User: The target is a GGDEF domain-containing protein from Roseateles, possibly just one domain: MGLQLSRHVARSRRQGSRLTVIWIEAALHARRGAPWPDGAREALMQALSRRLRNRVRGSDEVLQVGDDSFAVVLPLAGVAEAVLIEERLQQALRGSYGVDGMLMQSALHMGSATFPDVGRSGLELAALARHNCLAAHAAVRLVPA

The starting design is a 77-residue minibinder: SPPFAFSDAARRRAYERHLERQLERLRRIERELERQAAGGSGRAAQLLSELRQLRRKVERVLAALRAERRRRERRAR

Predicted complex (target, then binder):
């Protein structure tokens, strides 16, 4: 991830263009409290990854950055685009997933950071996007069911 | 022990404050897009229309949460 982001930041700096990173965390759970079937988490993450890749352009990058986390790198996307793309991705990725005959639910939390509006390096940009994602996650987890 | 094990009221207020911060962010972005659209950017005008729709949605959710909080406070008397 770090090298890909550094290349994107260098290109954006040369071009005077904006670059957005969206950090996504999936909170995965089975409906009705059933135990997880073997391999269900992996299958659901693969399904989410596939949907993400189908919703972005060829110039965009989708990177799995953790067991339950993605980073989406969006060249030529400013702060306004970041907000609208986050909403679009939320809508596209929400819902139930059929895994081994069981319906699984996903809850997604997202945060973004846009160069050069915030952050000066790829590492700073990714860290800010993750921070914003975790702050949004904490706020949502504080809301009663 | 979870660090955010607040009462239901505290959890709801934290989410309200989160939405208030999001509205402030959206309004700042809209002001910038208004300047760009006034300078002739058709792209900014399109983005502004979409962002205004999103802002109104967030405003409706926040208004509903505030109304529910006031109703719960009246019942607690």
């Amino acid at each position: 991830m770090g090298l890909q982001l550094s290349r994107h930041v260098a290109r954006s700096r040369r071009q005077g263009s904006r670059l957005t990173v969206i950090w996504i965390e999936a909170a995965l759970h089975a409906r009705r409290g059933a135990p997880w079937p073997d391999g269900a988490r992996e299958a659901l993450m693969q399904a989410l990854s596939r949907r993400l890749r189908n919703r972005v352009r060829g110039s965009d990058e989708v990177l799995q950055v953790g067991d339950d986390s993605f980073a989406v790198v969006l060249p030529l996307a400013g702060v306004a685009e970041a907000v609208l793309i986050e909403e679009r991705l939320q809508q596209a990725l929400r819902g139930s997933y059929g895994v081994d005959g069981m319906l699984m639910q996903s809850a997604l939390h997202m945060g973004s950071a846009t160069f050069p509006d915030v952050g000066r390096s790829g590492l700073e940009l990714a860290a800010l996007a993750r921070h914003n994602c975790l702050a949004a996650h904490a706020a949502v987890r504080l809301v009663p069911a | 022990s979870p660090p955010f094990a607040f009462s239901d009221a505290a959890r709801r207020r934290a989410y309200e404050r989160h939405l208030e911060r999001q509205l402030e962010r959206l309004r700042r972005i809209e002001r910038e897009l208004e300047r760009q659209a006034a300078g002739g950017s058709g792209r900014a005008a399109q983005l502004l229309s979409e962002l205004r729709q999103l802002r109104r949605k967030v405003e409706r959710v926040l208004a509903a949460l505030r109304a529910e909080r006031r109703r719960r406070e009246r019942r607690a008397r």

Where is the site?

Expert: Mainly on the target's helical residues V79, A80, E81, V83, L84, E86, E87, A139 and V140, plus strand residue S112 and loop residue R94. All structures and outcomes here are predictions, untested by experiment. Each round mutates the reference, the best binder so far.

User: Does the I29V, K57D variant hold the target more tightly?

Expert: Seemingly not; its predicted grip loosens, with no reliable placement. Valine shortens the first-helix side chain touching target V79 and A80. On the second helix, aspartate replaces a salt bridge to target E87 with a like charge. Either could hurt.

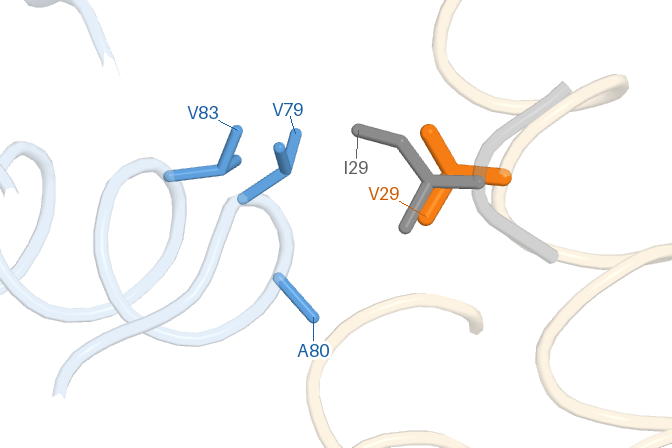
I29V overlaid on the earlier pose near V79, A80 and V83, with old side chains gray, new ones orange and target residues blue. Dashes in these pictures mark polar contacts in a single prediction; the text counts only contacts that most of the models share.

User: Tell me plainly whether A5E helps or harms binding.

Expert: Harms, by prediction, and the pose is uncertain. Binder loop residue A5 has no stable contact, so contacts don't explain it.

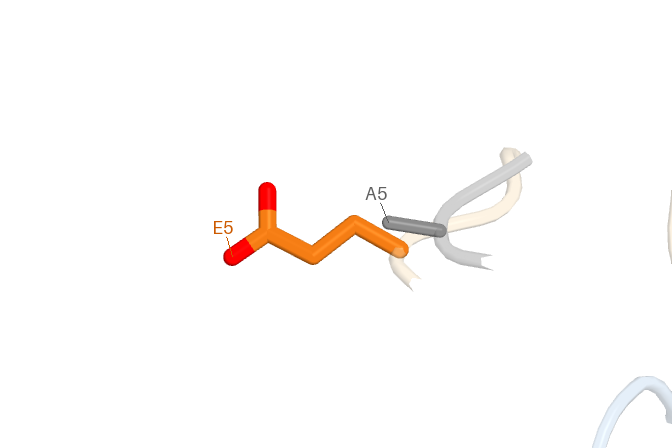
A5E overlaid on the earlier pose, with no target residue nearby.

User: How do R25K and L47P change affinity?

Expert: They probably lower it; no dependable pose is predicted. Lysine may miss R25's hydrogen bond to target S112, while proline could distort the second helix where L47 meets target E81.

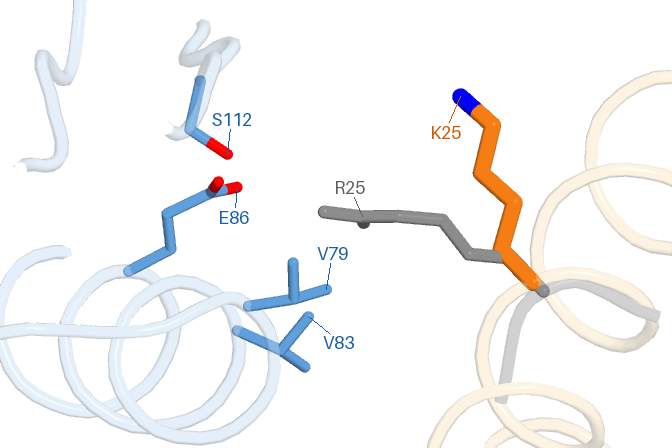
R25K overlaid on the earlier pose near target V79, V83, E86 and S112.

User: Is the F6W, I29F, L33F variant a poorer binder than the reference?

Expert: Yes, it is predicted poorer, without a credible placement. Loop residue F6 rests on target L142, I29 on V79 and A80, and L33 on A80. Larger rings may crowd these spots.

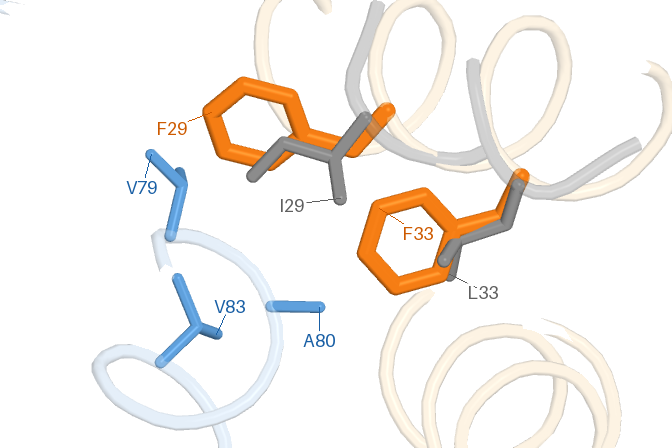
I29F and L33F overlaid on the earlier pose near target V79, A80 and V83.

User: Thinking about R11Y with R43Y. Worth it?

Expert: Probably not; binding is predicted to fall, and the pose is unresolved. R11, in the first helix, leans on target L142. R43, in the second, forms a salt bridge with target E81 that tyrosine cannot.

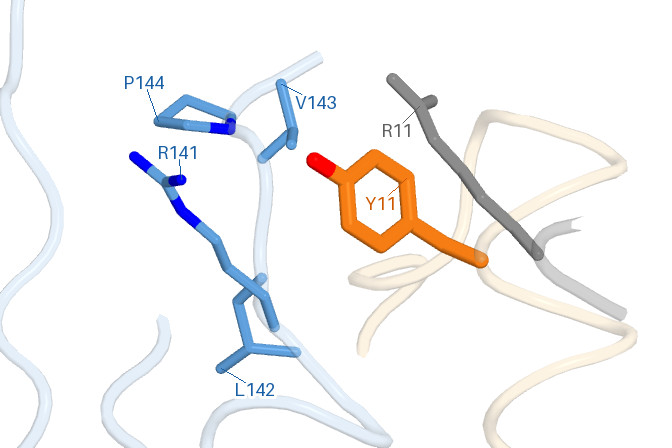
R11Y near target R141, L142, V143 and P144.

User: Do R11Y, E50M and K57Y tighten the grip?

Expert: Seemingly not; the modelled grip loosens, with no trustworthy pose. Besides altering position 11, they replace E50, which lies against target L84, and remove the charge pairing with target E87. The cause isn't isolated.

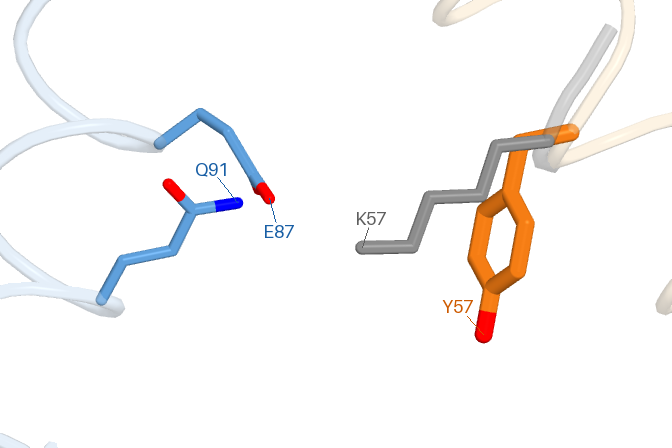
K57Y overlaid on the earlier pose near target E87 and Q91.

User: Does R11Q alone help or harm?

Expert: It helps greatly in the prediction and becomes the reference. Arginine rests on target L142, whereas glutamine only grazes L142 and V143. Added contact cannot explain this; perhaps a shorter, neutral, polar side chain is easier to accommodate here.

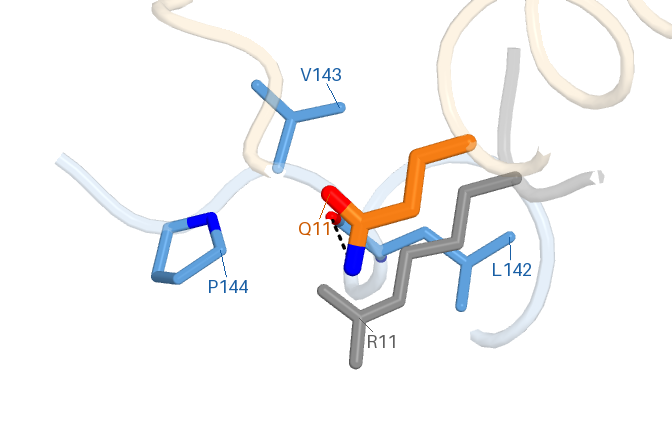
R11Q near target L142, V143 and P144.

User: What do Q11M and R43K do to affinity?

Expert: Predicted affinity drops sharply, and the placement becomes unreliable. Methionine removes the polar amide near target L142. Lysine keeps the charge but may pair less well with target E81. Either could be responsible.

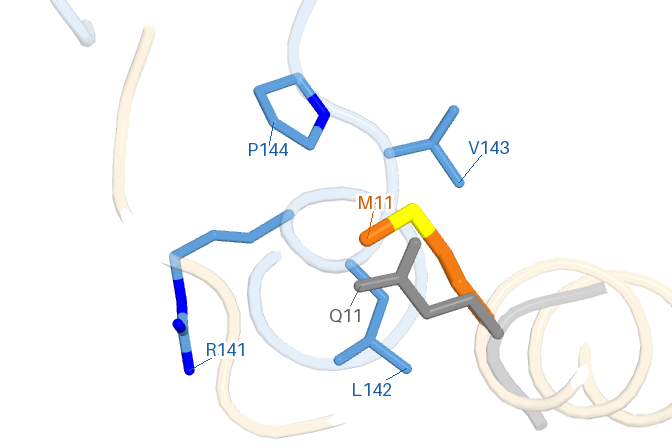
Q11M overlaid on the earlier pose near target R141, L142, V143 and P144.

User: Is the H18L, L51I variant a poorer binder?

Expert: No, it is predicted to bind better, and both mutations carry forward. First-helix position 18 trades target A139 for V140 while keeping A136, a nonpolar patch that plausibly suits leucine. Second-helix I51 keeps target A80 and L84 but loses V83. The credit can't be divided.

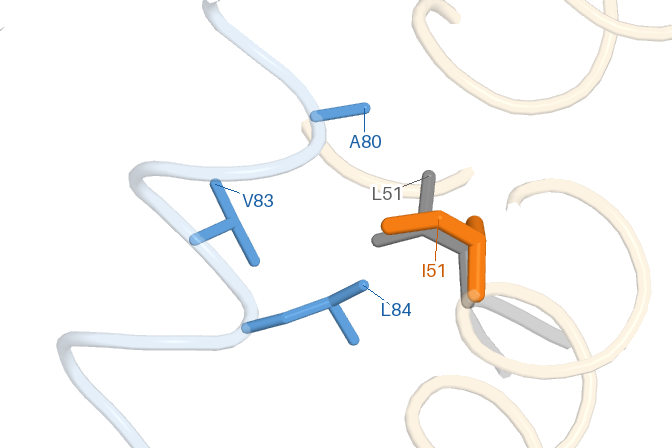
L51I near target A80, V83 and L84.

User: Are A5Y and E50D worth it?

Expert: Not for binding; little change is expected, so the reference stays. Tyrosine loses A5's faint touch on target V143 and A145, while the shorter D50 still reaches target L84.

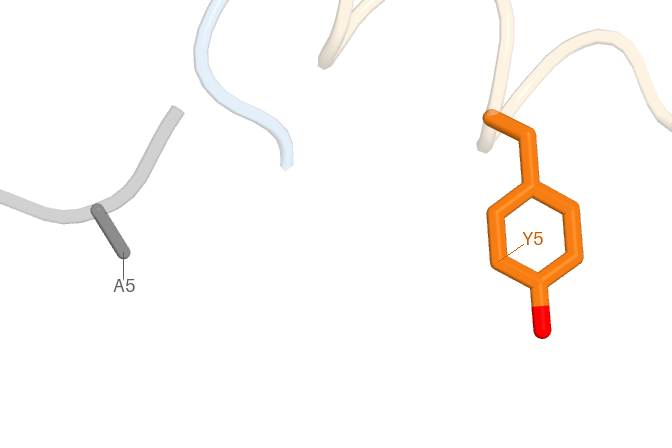
A5Y with the old binder overlaid on the new pose and no target residue nearby.

User: Does the L26S, L47F variant hold on more tightly?

Expert: Seemingly not; its predicted grip is far looser, with no convincing pose. Serine removes a nonpolar first-helix side chain brushing target V83, and phenylalanine adds bulk beside target E81.

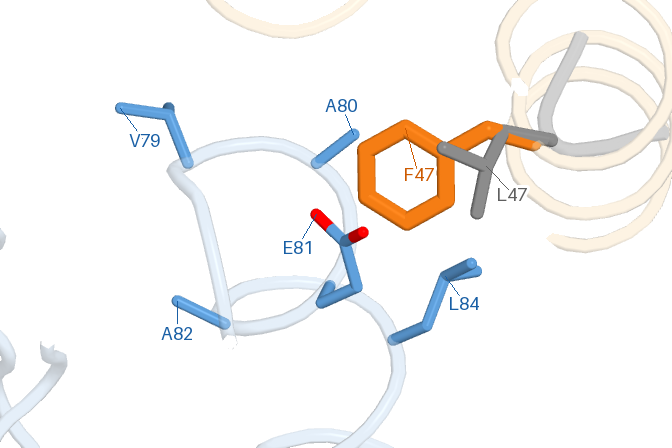
L47F overlaid on the earlier pose near target V79, A80, E81, A82 and L84.

User: Plainly, do A5E, Q22K and S49P help or harm?

Expert: They help, as modelled, and all three join the reference. First-helix position 22, previously without a stable contact, now forms a salt bridge with target E87. That is the likeliest reason, though not isolated. E5 and P49 have no lasting target contact, and binder A14 loses target A139.

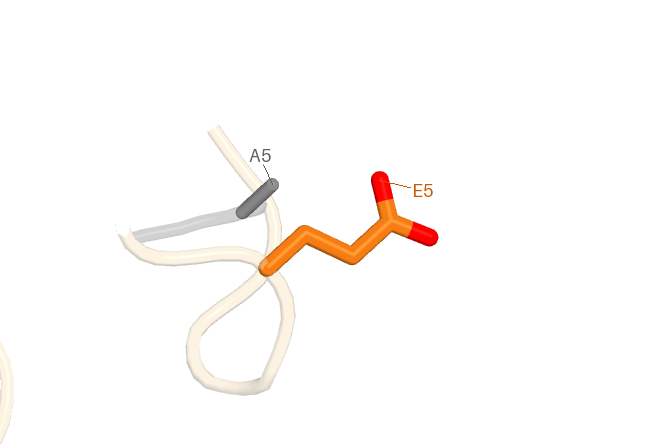
A5E with the old binder overlaid on the new pose and no target residue nearby.

User: How do D8Q and L47Q change affinity?

Expert: They probably lower it, in the prediction. Loop position 8 has no regular contact either way. Q47 hydrogen-bonds to target E81, the pose shifts, and binder R43 gains a hydrogen bond to the backbone of target L76. These bonds may not replace leucine's packing.

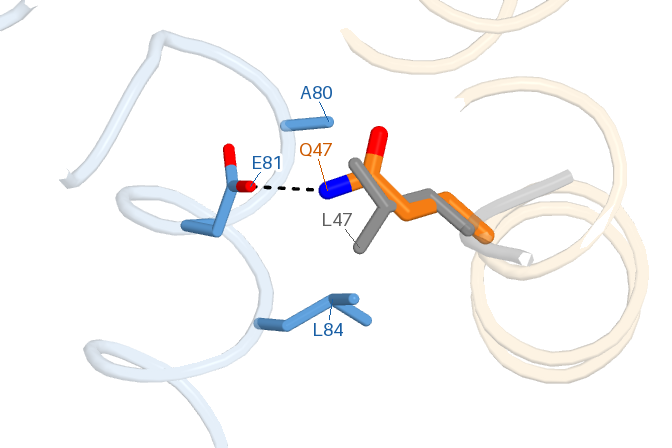
L47Q near target A80, E81 and L84.

User: Is the R21Y, L26D, E50Q variant poorer?

Expert: Yes, it is predicted poorer, with a shifted pose. First-helix position 21 moves its light touch from target A139 to A136, and Q50 still meets target L84. D26 only skims target V83, where leucine now packs, so charge beside that nonpolar residue is my main suspect.

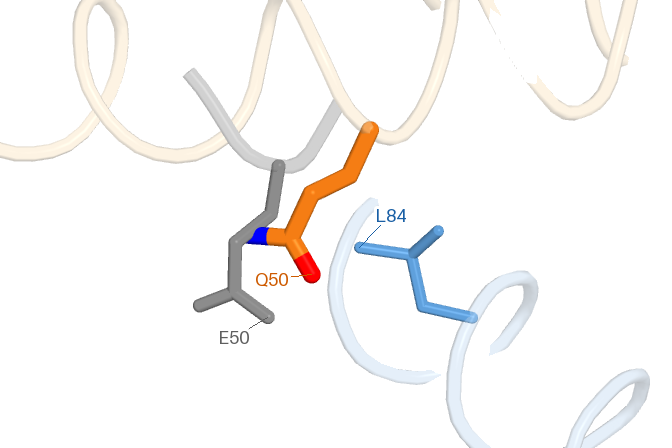
E50Q near target L84.

User: Thinking about S7E, D8S and R12Q. Worth it?

Expert: Not for binding; no real change is expected, and the reference stands. These loop and first-helix positions have no persistent target contact before or after.

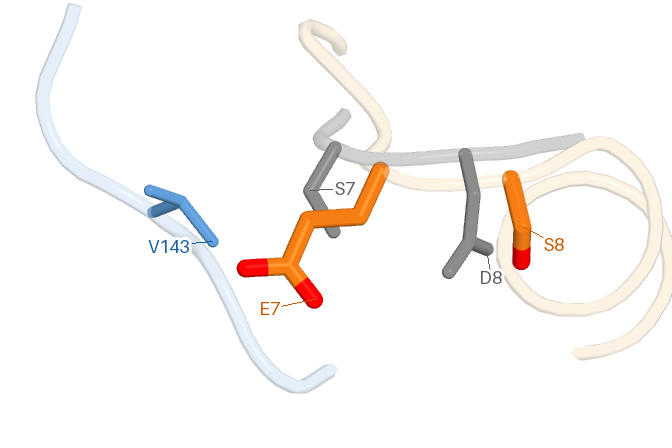
S7E and D8S near target V143, with the old binder overlaid on the new pose.

User: Does P3K hold the target more tightly?

Expert: Seemingly not; the predicted grip stays similar, so it isn't kept. The loop proline just brushes target R94, and losing that touch apparently costs little.

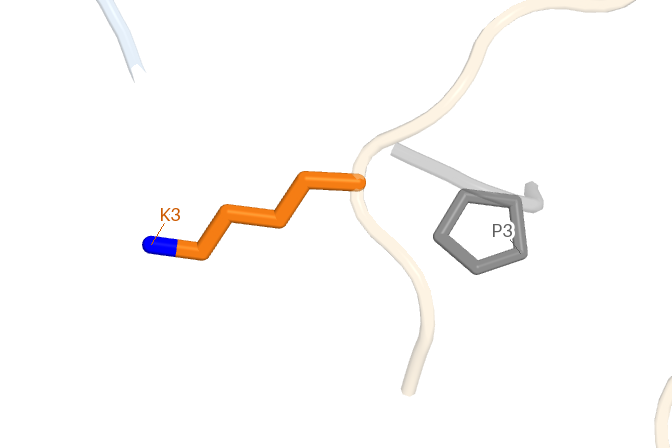
P3K with the old binder overlaid on the new pose and no target residue nearby.

User: Do L47F and L54I help or harm?

Expert: They harm predicted binding badly. F47 reaches target L84 as well as E81, while second-helix I54 keeps E87 but loses L84. Binder E5 gains target V143, E50 a salt bridge to R88, and I51 gains V83. However, I29 loses V83 and I51 loses A80. The new contacts apparently don't compensate for disturbed central packing.

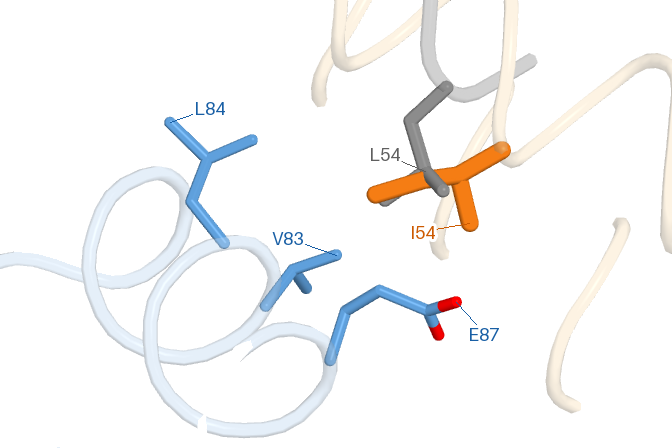
L54I near target V83, L84 and E87.

User: Which design comes out best?

Expert: The one carrying A5E, R11Q, H18L, Q22K, S49P and L51I. It has a confidently modelled interface and is predicted to bind far better than the start: SPPFEFSDAAQRRAYERLLERKLERLRRIERELERQAAGGSGRAAQLLPEIRQLRRKVERVLAALRAERRRRERRAR

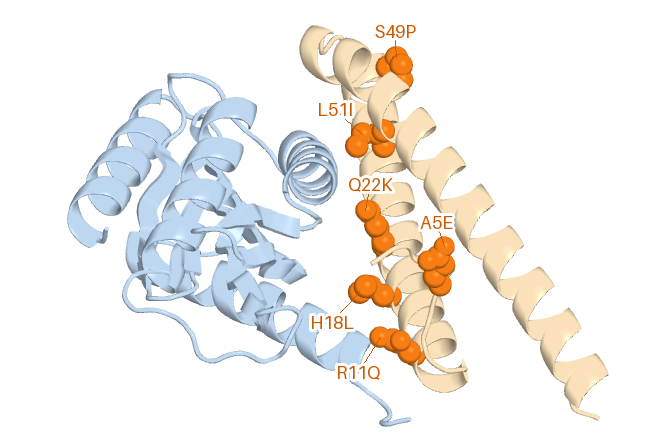
The final complex, target pale blue and binder pale orange, with mutated side chains as orange spheres.

User: What does this target want from a binder?

Expert: The predictions favor aliphatic side chains at binder L26, I29, L33, I51 and L54, covering target V79, A80, V83 and L84, with L47 against E81. Positive charges surround that patch: binder R43 pairs with target E81, K22 and K57 with E87, and R25 with E86 while hydrogen-bonding to S112. Glutamine at binder position 11 is the one individually demonstrated gain in the predictions, and leucine at 18 belongs to a favorable pair.

They disfavor aromatic bulk at binder 29, 33 and 47, polar residues at 26 and 47, and removing the positive charges. Those warnings come from combined mutations, so blame for any one position remains an inference.